# Binder mutations against a type II RES/Xre antitoxin

The target is a type II RES/Xre toxin-antitoxin system antitoxin from an unclassified Thioalkalivibrio.

Target sequence: MTTTTENATPNRPDQARTFRFDTQQARKRVTVYGLVAKMIGIETKARPIQGKDGPYAHIIETVRLGLPARSLEQIGQSYGIPRVTLVHLAGVSETTYKRRLSKNERLDPEASDRAYRVARIAALAETIFEDHGKAKRWMNTYNRVLEEVPINLLDTEAGTELVETVLHRIDHGVFS

Starting minibinder: MLSSRERRAENRELARQLRRFMRRYVGMLPSHEEAAAFFRAEVEEQLSSPAQRRMLFRVIDDFLDEYEEEERREGGEGRR

Co-folded model of the target and the binder:
């Protein structure tokens, strides 16, 4: 690095000051957030969030209120998840689920949090594969690294973390 | 150390980059309020200067007001 000021970018600090808001990580965060928000049915007329303005505040409020049962049904239809699997992942009986669907009711907060977990992984897969059909197939196809069908691992937090790890490896070009 | 001229130039470039980012992604976010929260979090992730943060928060608010106004006009005309 001799005389660097004219043509050679002299060092790391000058490059750091030309910020790039459109980073790969920022793009993925906004895409995943947007997909999740759509899947869980964030209400457009919900009251303004008071005090805390973090980007996940409406998701947290929606999960605590309870996701509409219809939102979980739509996630299952969109990603080809059989009803039996869907209710198992959410930890809700099929009888209760059918009743809440027919009455246009919400899931309880525990089932809603589990449904959010499914939505988050589906959104991440769709973001990484950049193709809904590929994400759907991947989630429903036996995966040799996971030694399981990915969707079936989402019934526990540990299984979810394992699926998420494999998705990130795929995203960064690391072996799956 | 940046001069006053250099600081103003840097701030204009930051605002241009932020507006480009927001134009690309705002349509994926479910509401004005959530978009504002998301874009403010990205500004805070990238910058620590309170003055630059305040300036860019105003850029976000102005952008989202313009975007919401455009959505109203297009929604009223582009009804399907």
């Amino acid at each position: 690095m001799t005389t660097t000021t004219e043509n050679a970018t002299p060092n790391r600090p000058d490059q750091a000051r030309t910020f790039r808001f459109d980073t790969q990580q920022a793009r993925k965060r906004v895409t995943v957030y947007g997909l999740v928000a759509k899947m869980i049915g964030i209400e457009t007329k919900a009251r303004p969030i008071q005090g805390k303005d973090g980007p996940y505040a409406h998701i947290i409020e929606t999960v605590r209120l309870g996701l509409p049962a219809r939102s979980l049904e739509q996630i299952g239809q969109s990603y080809g998840i059989p009803r039996v699997t869907l209710v198992h992942l959410a930890g809700v009986s099929e009888t209760t689920y059918k009743r809440r669907l027919s009455k246009n009711e919400r899931l309880d907060p525990e089932a809603s949090d589990r449904a959010y977990r499914v939505a988050r992984i589906a959104a991440l897969a769709e973001t990484i594969f950049e193709d809904h059909g590929k994400a759907k197939r991947w989630m429903n196809t036996y995966n040799r690294v996971l030694e399981e069908v990915p969707i079936n691992l989402l019934d526990t937090e540990a299984g979810t973390e394992l699926v998420e790890t494999v998705l990130h490896r795929i995203d960064h070009g690391v072996f799956s | 150390m940046l001069s006053s001229r250099e600081r103003r130039a840097e701030n204009r470039e930051l605002a241009r980059q932020l507006r480009r980012f927001m134009r690309r992604y705002v349509g994926m976010l479910p509401s004005h309020e959530e978009a504002a929260a998301f874009f403010r979090a990205e500004v805070e992730e990238q910058l620590s200067s309170p003055a630059q943060r305040r300036m860019l928060f105003r850029v976000i608010d102005d952008f989202l007001d313009e975007y919401e106004e455009e959505e109203r006009r297009e929604g009223g005309e582009g009804r399907r």

Every structure and effect on binding described here comes from computation rather than experiment.

## Design 1: p.Phe21Met and p.Val43Thr

How do these mutations in binder helices 1 and 2 compare with the starting template?

Result: The design scores below the template, with no reliable pose. Both original residues pack against target Phe21, and binder Phe21 also meets target Asp22 and Ala26. Losing a ring or adding polarity could be responsible.

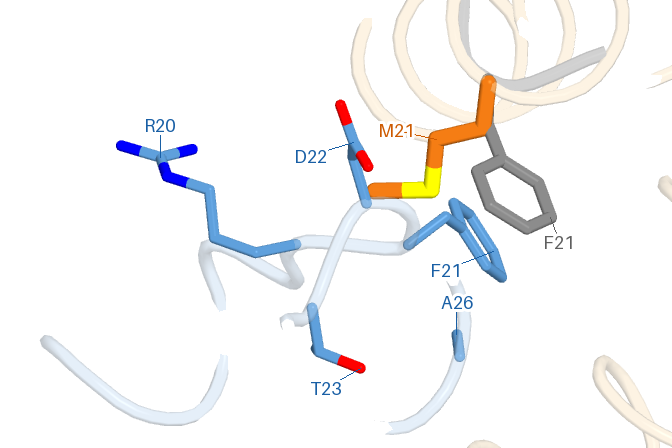
p.Phe21Met overlaid on the template pose near target Phe21, Asp22 and Ala26, with the old side chain gray, the new orange and the target blue. Only one of the repeated predictions is pictured each time, with dashes for its possible hydrogen bonds; the discussion ignores those that don't recur across predictions.

## Design 2: p.Pro30Glu and p.Glu42Ala

What happens when a loop gains an acid and helix 2 loses one?

Result: Predicted affinity falls, and the pose is uncertain. Binder Pro30 rests on target Ala37, while binder Glu42 touches target Ala26 and forms a salt bridge with target Arg29. Alanine cannot make that bridge, but either mutation may contribute.

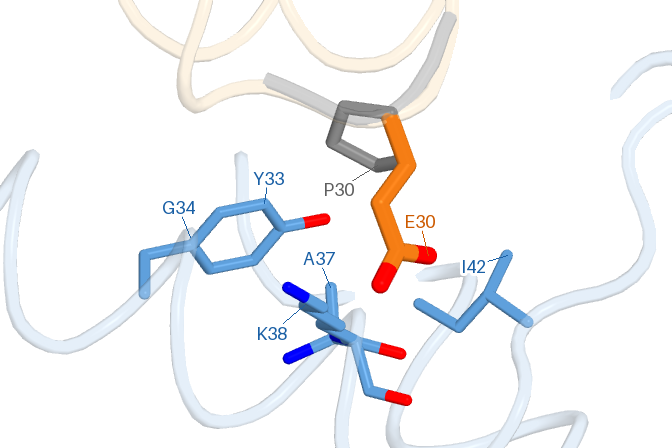
p.Pro30Glu overlaid on the template pose near target Ala37 and Ile42.

## Design 3: p.Leu47Thr

Does threonine suit the loop after helix 2?

Result: It is expected to reduce affinity, and no dependable pose emerges. Leucine lies against target Phe19, which a shorter, more polar residue probably covers less well.

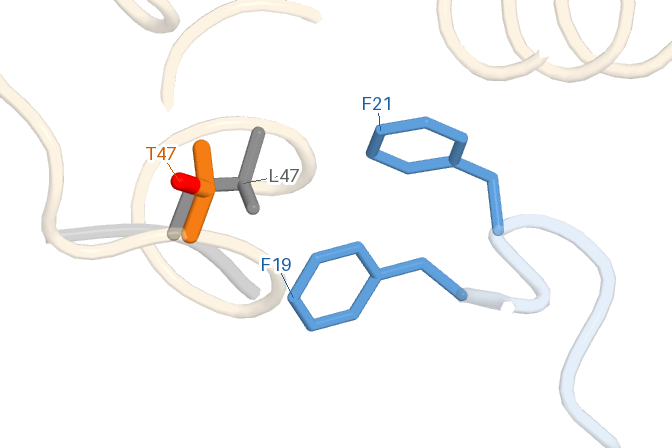
p.Leu47Thr overlaid on the template pose near target Phe19 and Phe21.

## Design 4: p.Leu18Met

Can methionine stand in for this helix 1 leucine?

Result: Predicted affinity decreases, with the binder's placement unclear. Leucine packs against target Phe21. Methionine is also hydrophobic, so its flexible, unbranched shape may be the difficulty.

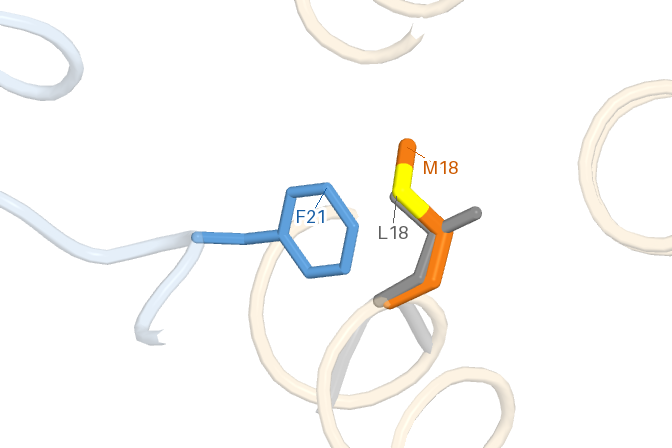
p.Leu18Met overlaid on the template pose beside target Phe21.

## Design 5: p.Leu29Lys

What does lysine do in the loop after helix 1?

Result: This design scores below the template and lacks a trustworthy pose. Leucine covers target Val30 and Tyr33, a largely nonpolar patch where burying a charge is probably costly.

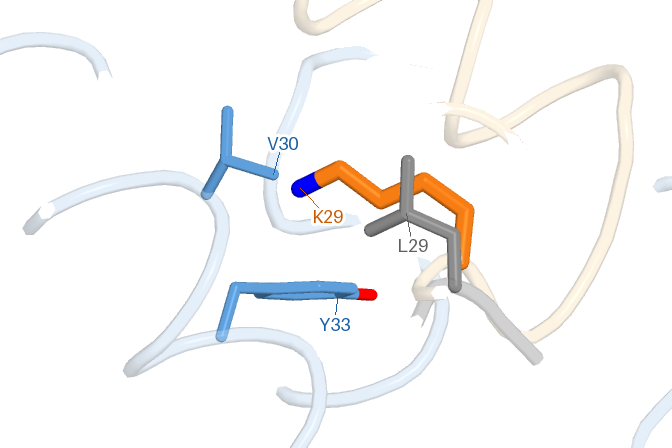
p.Leu29Lys beside target Val30 and Tyr33.

## Design 6: p.Leu56Trp

How does tryptophan fare in helix 3?

Result: Predicted affinity falls, leaving the pose unresolved. Leu56 is one of several binder residues surrounding target Phe21, and a bulky double ring may crowd that cluster.

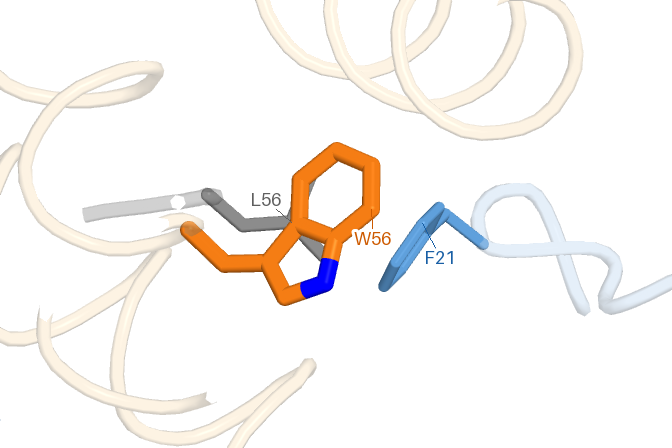
p.Leu56Trp overlaid on the template pose beside target Phe21.

## Design 7: p.Glu10Leu

What follows from removing a charge early in helix 1?

Result: The mutation is expected to reduce affinity, and the pose is unreliable. Glutamate only grazes target Phe19, so its contacts do not explain the outcome.

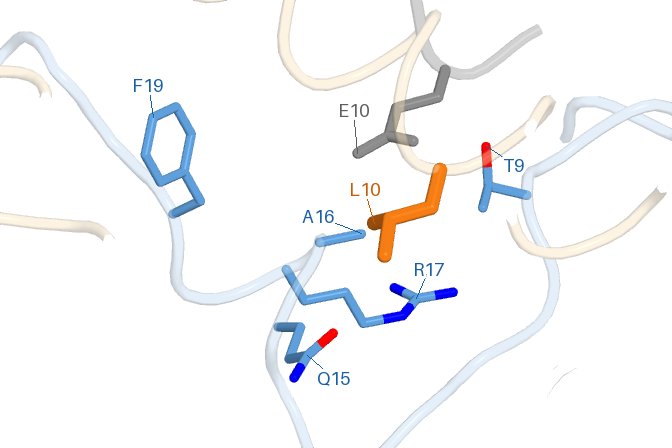
p.Glu10Leu near target Arg17 and Phe19.

## Design 8: p.Tyr25Asp and p.Ala41Tyr

What if helix 1 loses a tyrosine and helix 2 gains one?

Result: Predicted affinity decreases, without a clear pose. Binder Tyr25 lies against target Arg27 and Val30, while binder Ala41 brushes target Pro55. Lost aromatic packing, added bulk or both could matter.

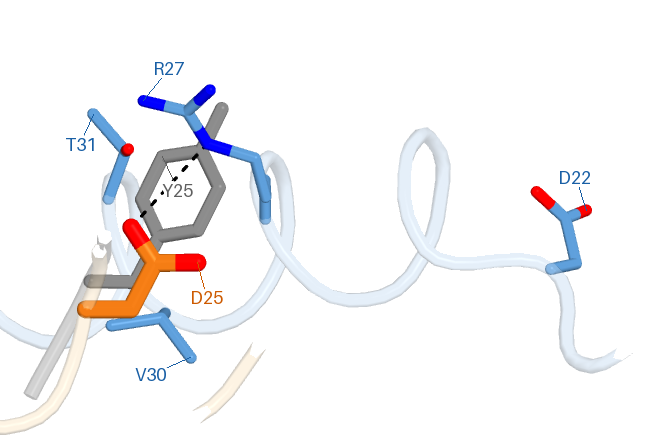
p.Tyr25Asp near target Arg27 and Val30.

## Design 9: p.Ala41Pro

How does proline behave at this helix 2 position?

Result: It scores below the template, with no convincing pose. Alanine has little contact with target Pro55 to lose, so proline's tendency to distort helices is a plausible cause.

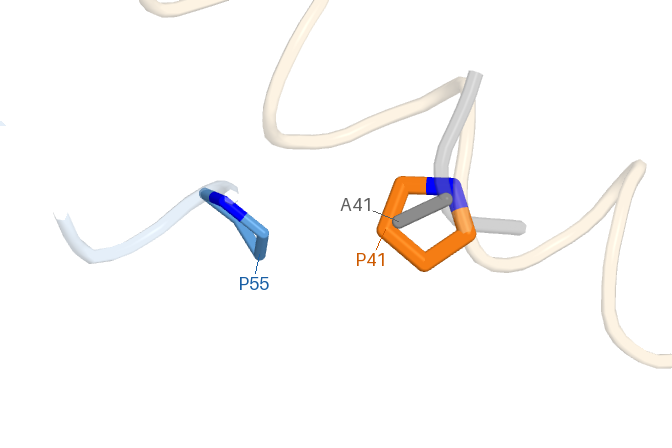
p.Ala41Pro overlaid on the template pose beside target Pro55.

## Design 10: p.Arg24Glu

What does reversing this helix 1 charge do?

Result: Predicted affinity falls, and the pose is in doubt. Arginine forms a salt bridge with target Asp22 but also sits near target Arg27. Placing an acid beside Asp22 may outweigh any relief of repulsion from Arg27.

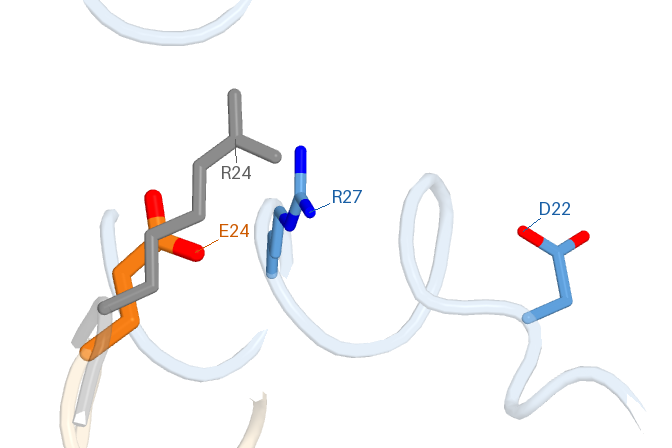
p.Arg24Glu near target Asp22 and Arg27.

## Design 11: p.Gln17Trp and p.Glu33Tyr

What is the effect of adding a ring to each of the first two helices?

Result: Predicted affinity rises, and this design becomes the template. Where glutamine only skimmed target residues 19 to 21, tryptophan packs against target Phe21 and hydrogen-bonds to target Thr23. Tyrosine keeps glutamate's contact with target Pro48, loses its hydrogen bond to the target Ile49 backbone and removes a like charge near target Asp53.

Elsewhere, binder Gln46 gains a hydrogen bond to the target Asp22 backbone. Binder Arg24 and Phe21 lose contact with that aspartate, and binder Leu14 leaves target Phe19. Extra packing and less repulsion may both help, but neither mutation is tested alone.

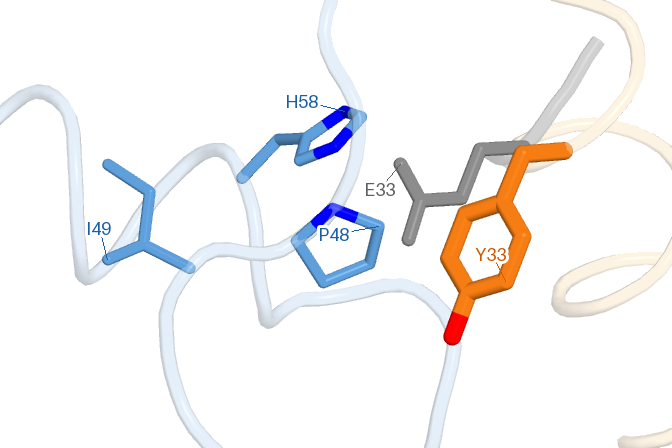
p.Glu33Tyr near target Pro48, Ile49 and His58.

## Design 12: p.Glu42Gln

Can an amide replace this helix 2 acid?

Result: Predicted affinity decreases sharply, with no reliable pose. Glutamine is similar in size and might still reach target Ala26, but it cannot form the salt bridge with target Arg29. The charge therefore appears important.

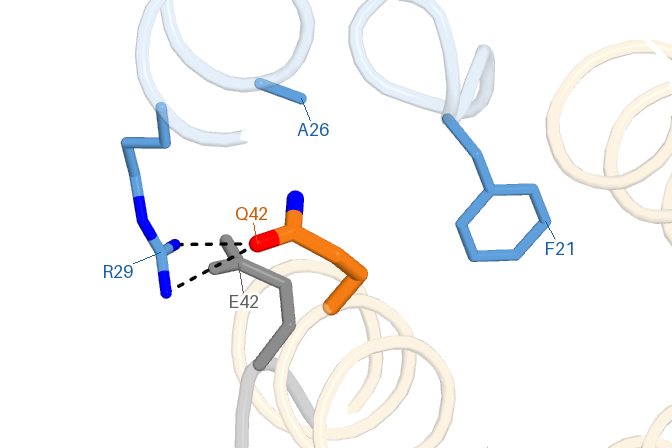
p.Glu42Gln near target Ala26 and Arg29.

## Design 13: p.Tyr33His

How does histidine compare with the new helix 2 tyrosine?

Result: It scores below the template. Both rings meet target Pro48, but the pose shifts. The three contacts lost elsewhere in design 11 return, while binder Phe21 leaves target Val30 and binder Gln46 loses its bond to target Asp22. The larger ring may seat the binder better.

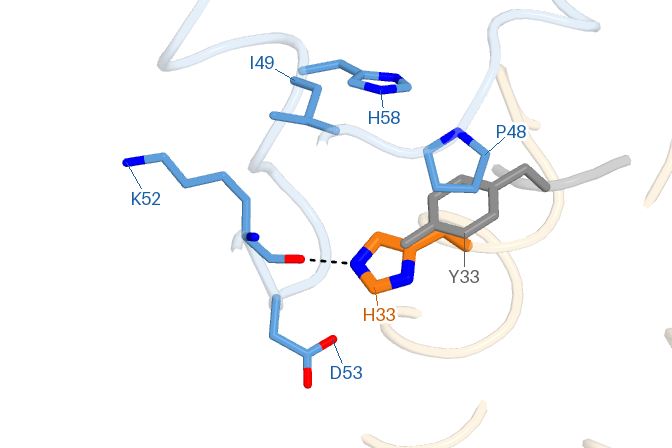
p.Tyr33His near target Pro48 and Asp53.

## Design 14: p.Phe21Tyr

What does a hydroxyl on this helix 1 ring do?

Result: Predicted affinity falls steeply, and no dependable pose is found. In this template, phenylalanine packs against target Ala26, Arg27 and Val30. This particular arrangement may offer a hydroxyl no room or partner.

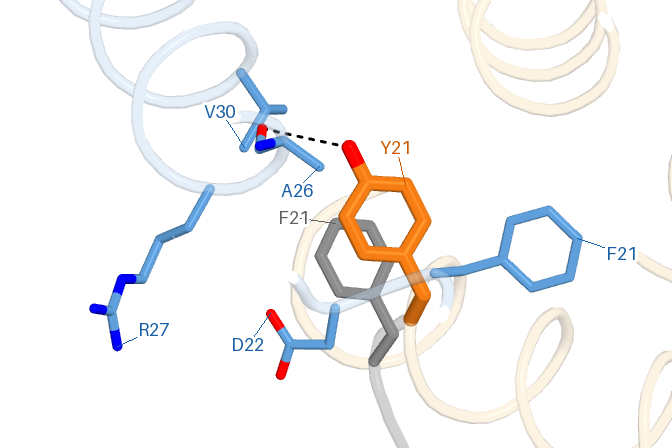
p.Phe21Tyr near target Ala26, Arg27 and Val30.

## Design 15: p.Glu34Val

What happens when valine replaces this helix 2 glutamate?

Result: The mutation is expected to enhance affinity and joins the template. Glutamate's hydrogen bonds to target Tyr33 and His58 disappear, but valine still packs against His58 as the pose shifts. A compact nonpolar residue may be easier to bury here.

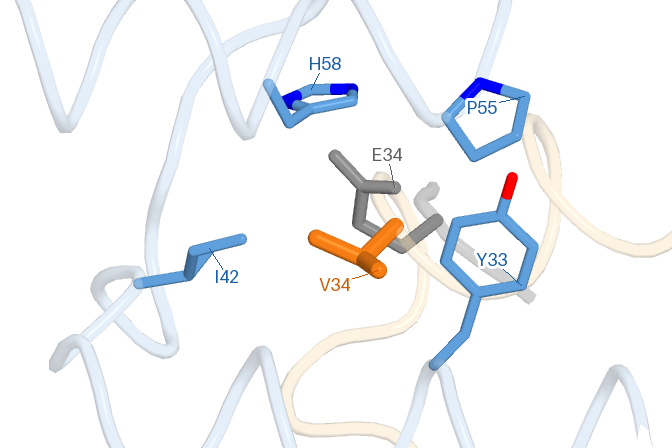
p.Glu34Val near target Tyr33 and His58.

## Design 16: p.Ser31Gly

How does glycine fare in the loop before helix 2?

Result: Predicted affinity increases, making this the new template. Serine packs against target Thr44, whereas glycine hardly reaches it, and the pose shifts. Contacts do not account for the gain, though greater backbone freedom might.

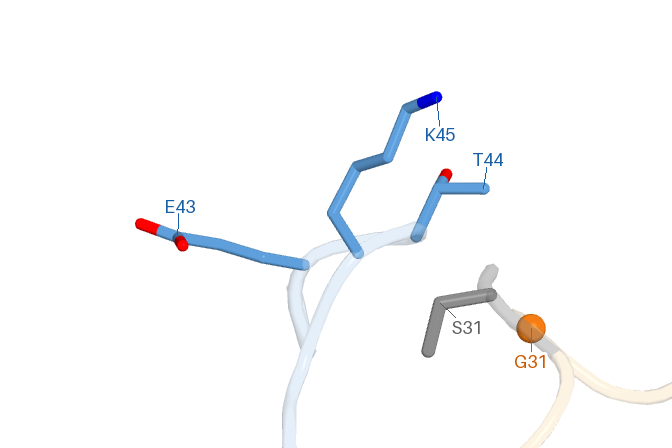
p.Ser31Gly near target Thr44.

## Design 17: p.Phe21Tyr

What does this helix 1 mutation do in the current template?

Result: Predicted affinity is essentially unchanged, so the template stays. Both rings contact target Phe21, Asp22 and Ala26. Tyrosine also reaches target Val30 and hydrogen-bonds to the Ala26 backbone. The contrast with design 14 suggests that tolerance of the hydroxyl depends on the surrounding pose.

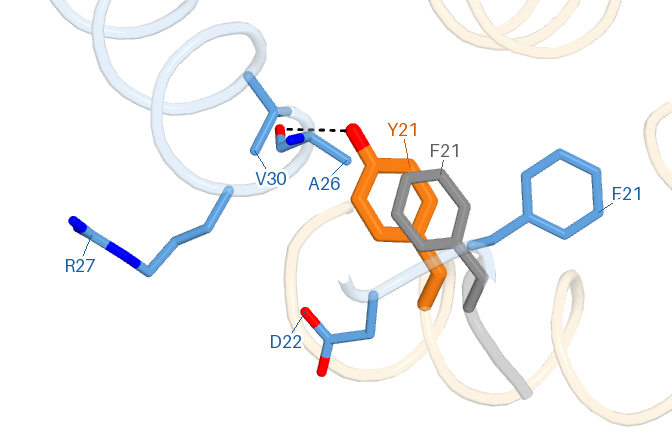
p.Phe21Tyr near target Phe21, Asp22, Ala26 and Val30.

## The final design

Design 16 is the best overall, carrying p.Gln17Trp, p.Ser31Gly, p.Glu33Tyr and p.Glu34Val. It scores far above the starting design, with a confidently predicted interface.

Final sequence: MLSSRERRAENRELARWLRRFMRRYVGMLPGHYVAAAFFRAEVEEQLSSPAQRRMLFRVIDDFLDEYEEEERREGGEGRR

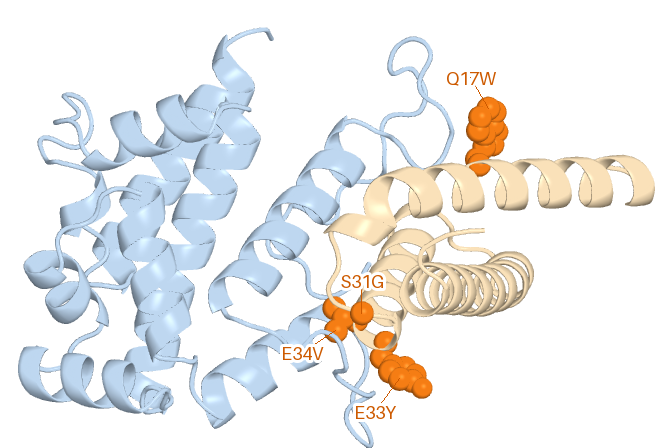
The final complex, with the target pale blue, the binder pale orange and mutated side chains as orange spheres.

## What this target wants

The predictions favor a hydrophobic cluster around target Phe21, built from binder Leu18, Phe21, Leu47 and Leu56, with Gln46 bonding to the target backbone and Trp17 now against target Arg20. Binder Tyr25, Leu29 and Phe38 cover the target helix around Val30 and Tyr33.

Two charge pairs accompany this packing: binder Glu42 with target Arg29, and binder Arg24 with target Asp22. The second comes and goes with the pose. The predictions also favor tyrosine over histidine at binder position 33 against target Pro48, valine at 34 against target His58, and glycine at 31.

On the binder, they argue against neutralizing Glu42, reversing Arg24's charge, charging position 29, placing proline at 41 or leucine at 10, and reshaping the leucines around target Phe21. Tyrosine at binder position 21 is at best neutral.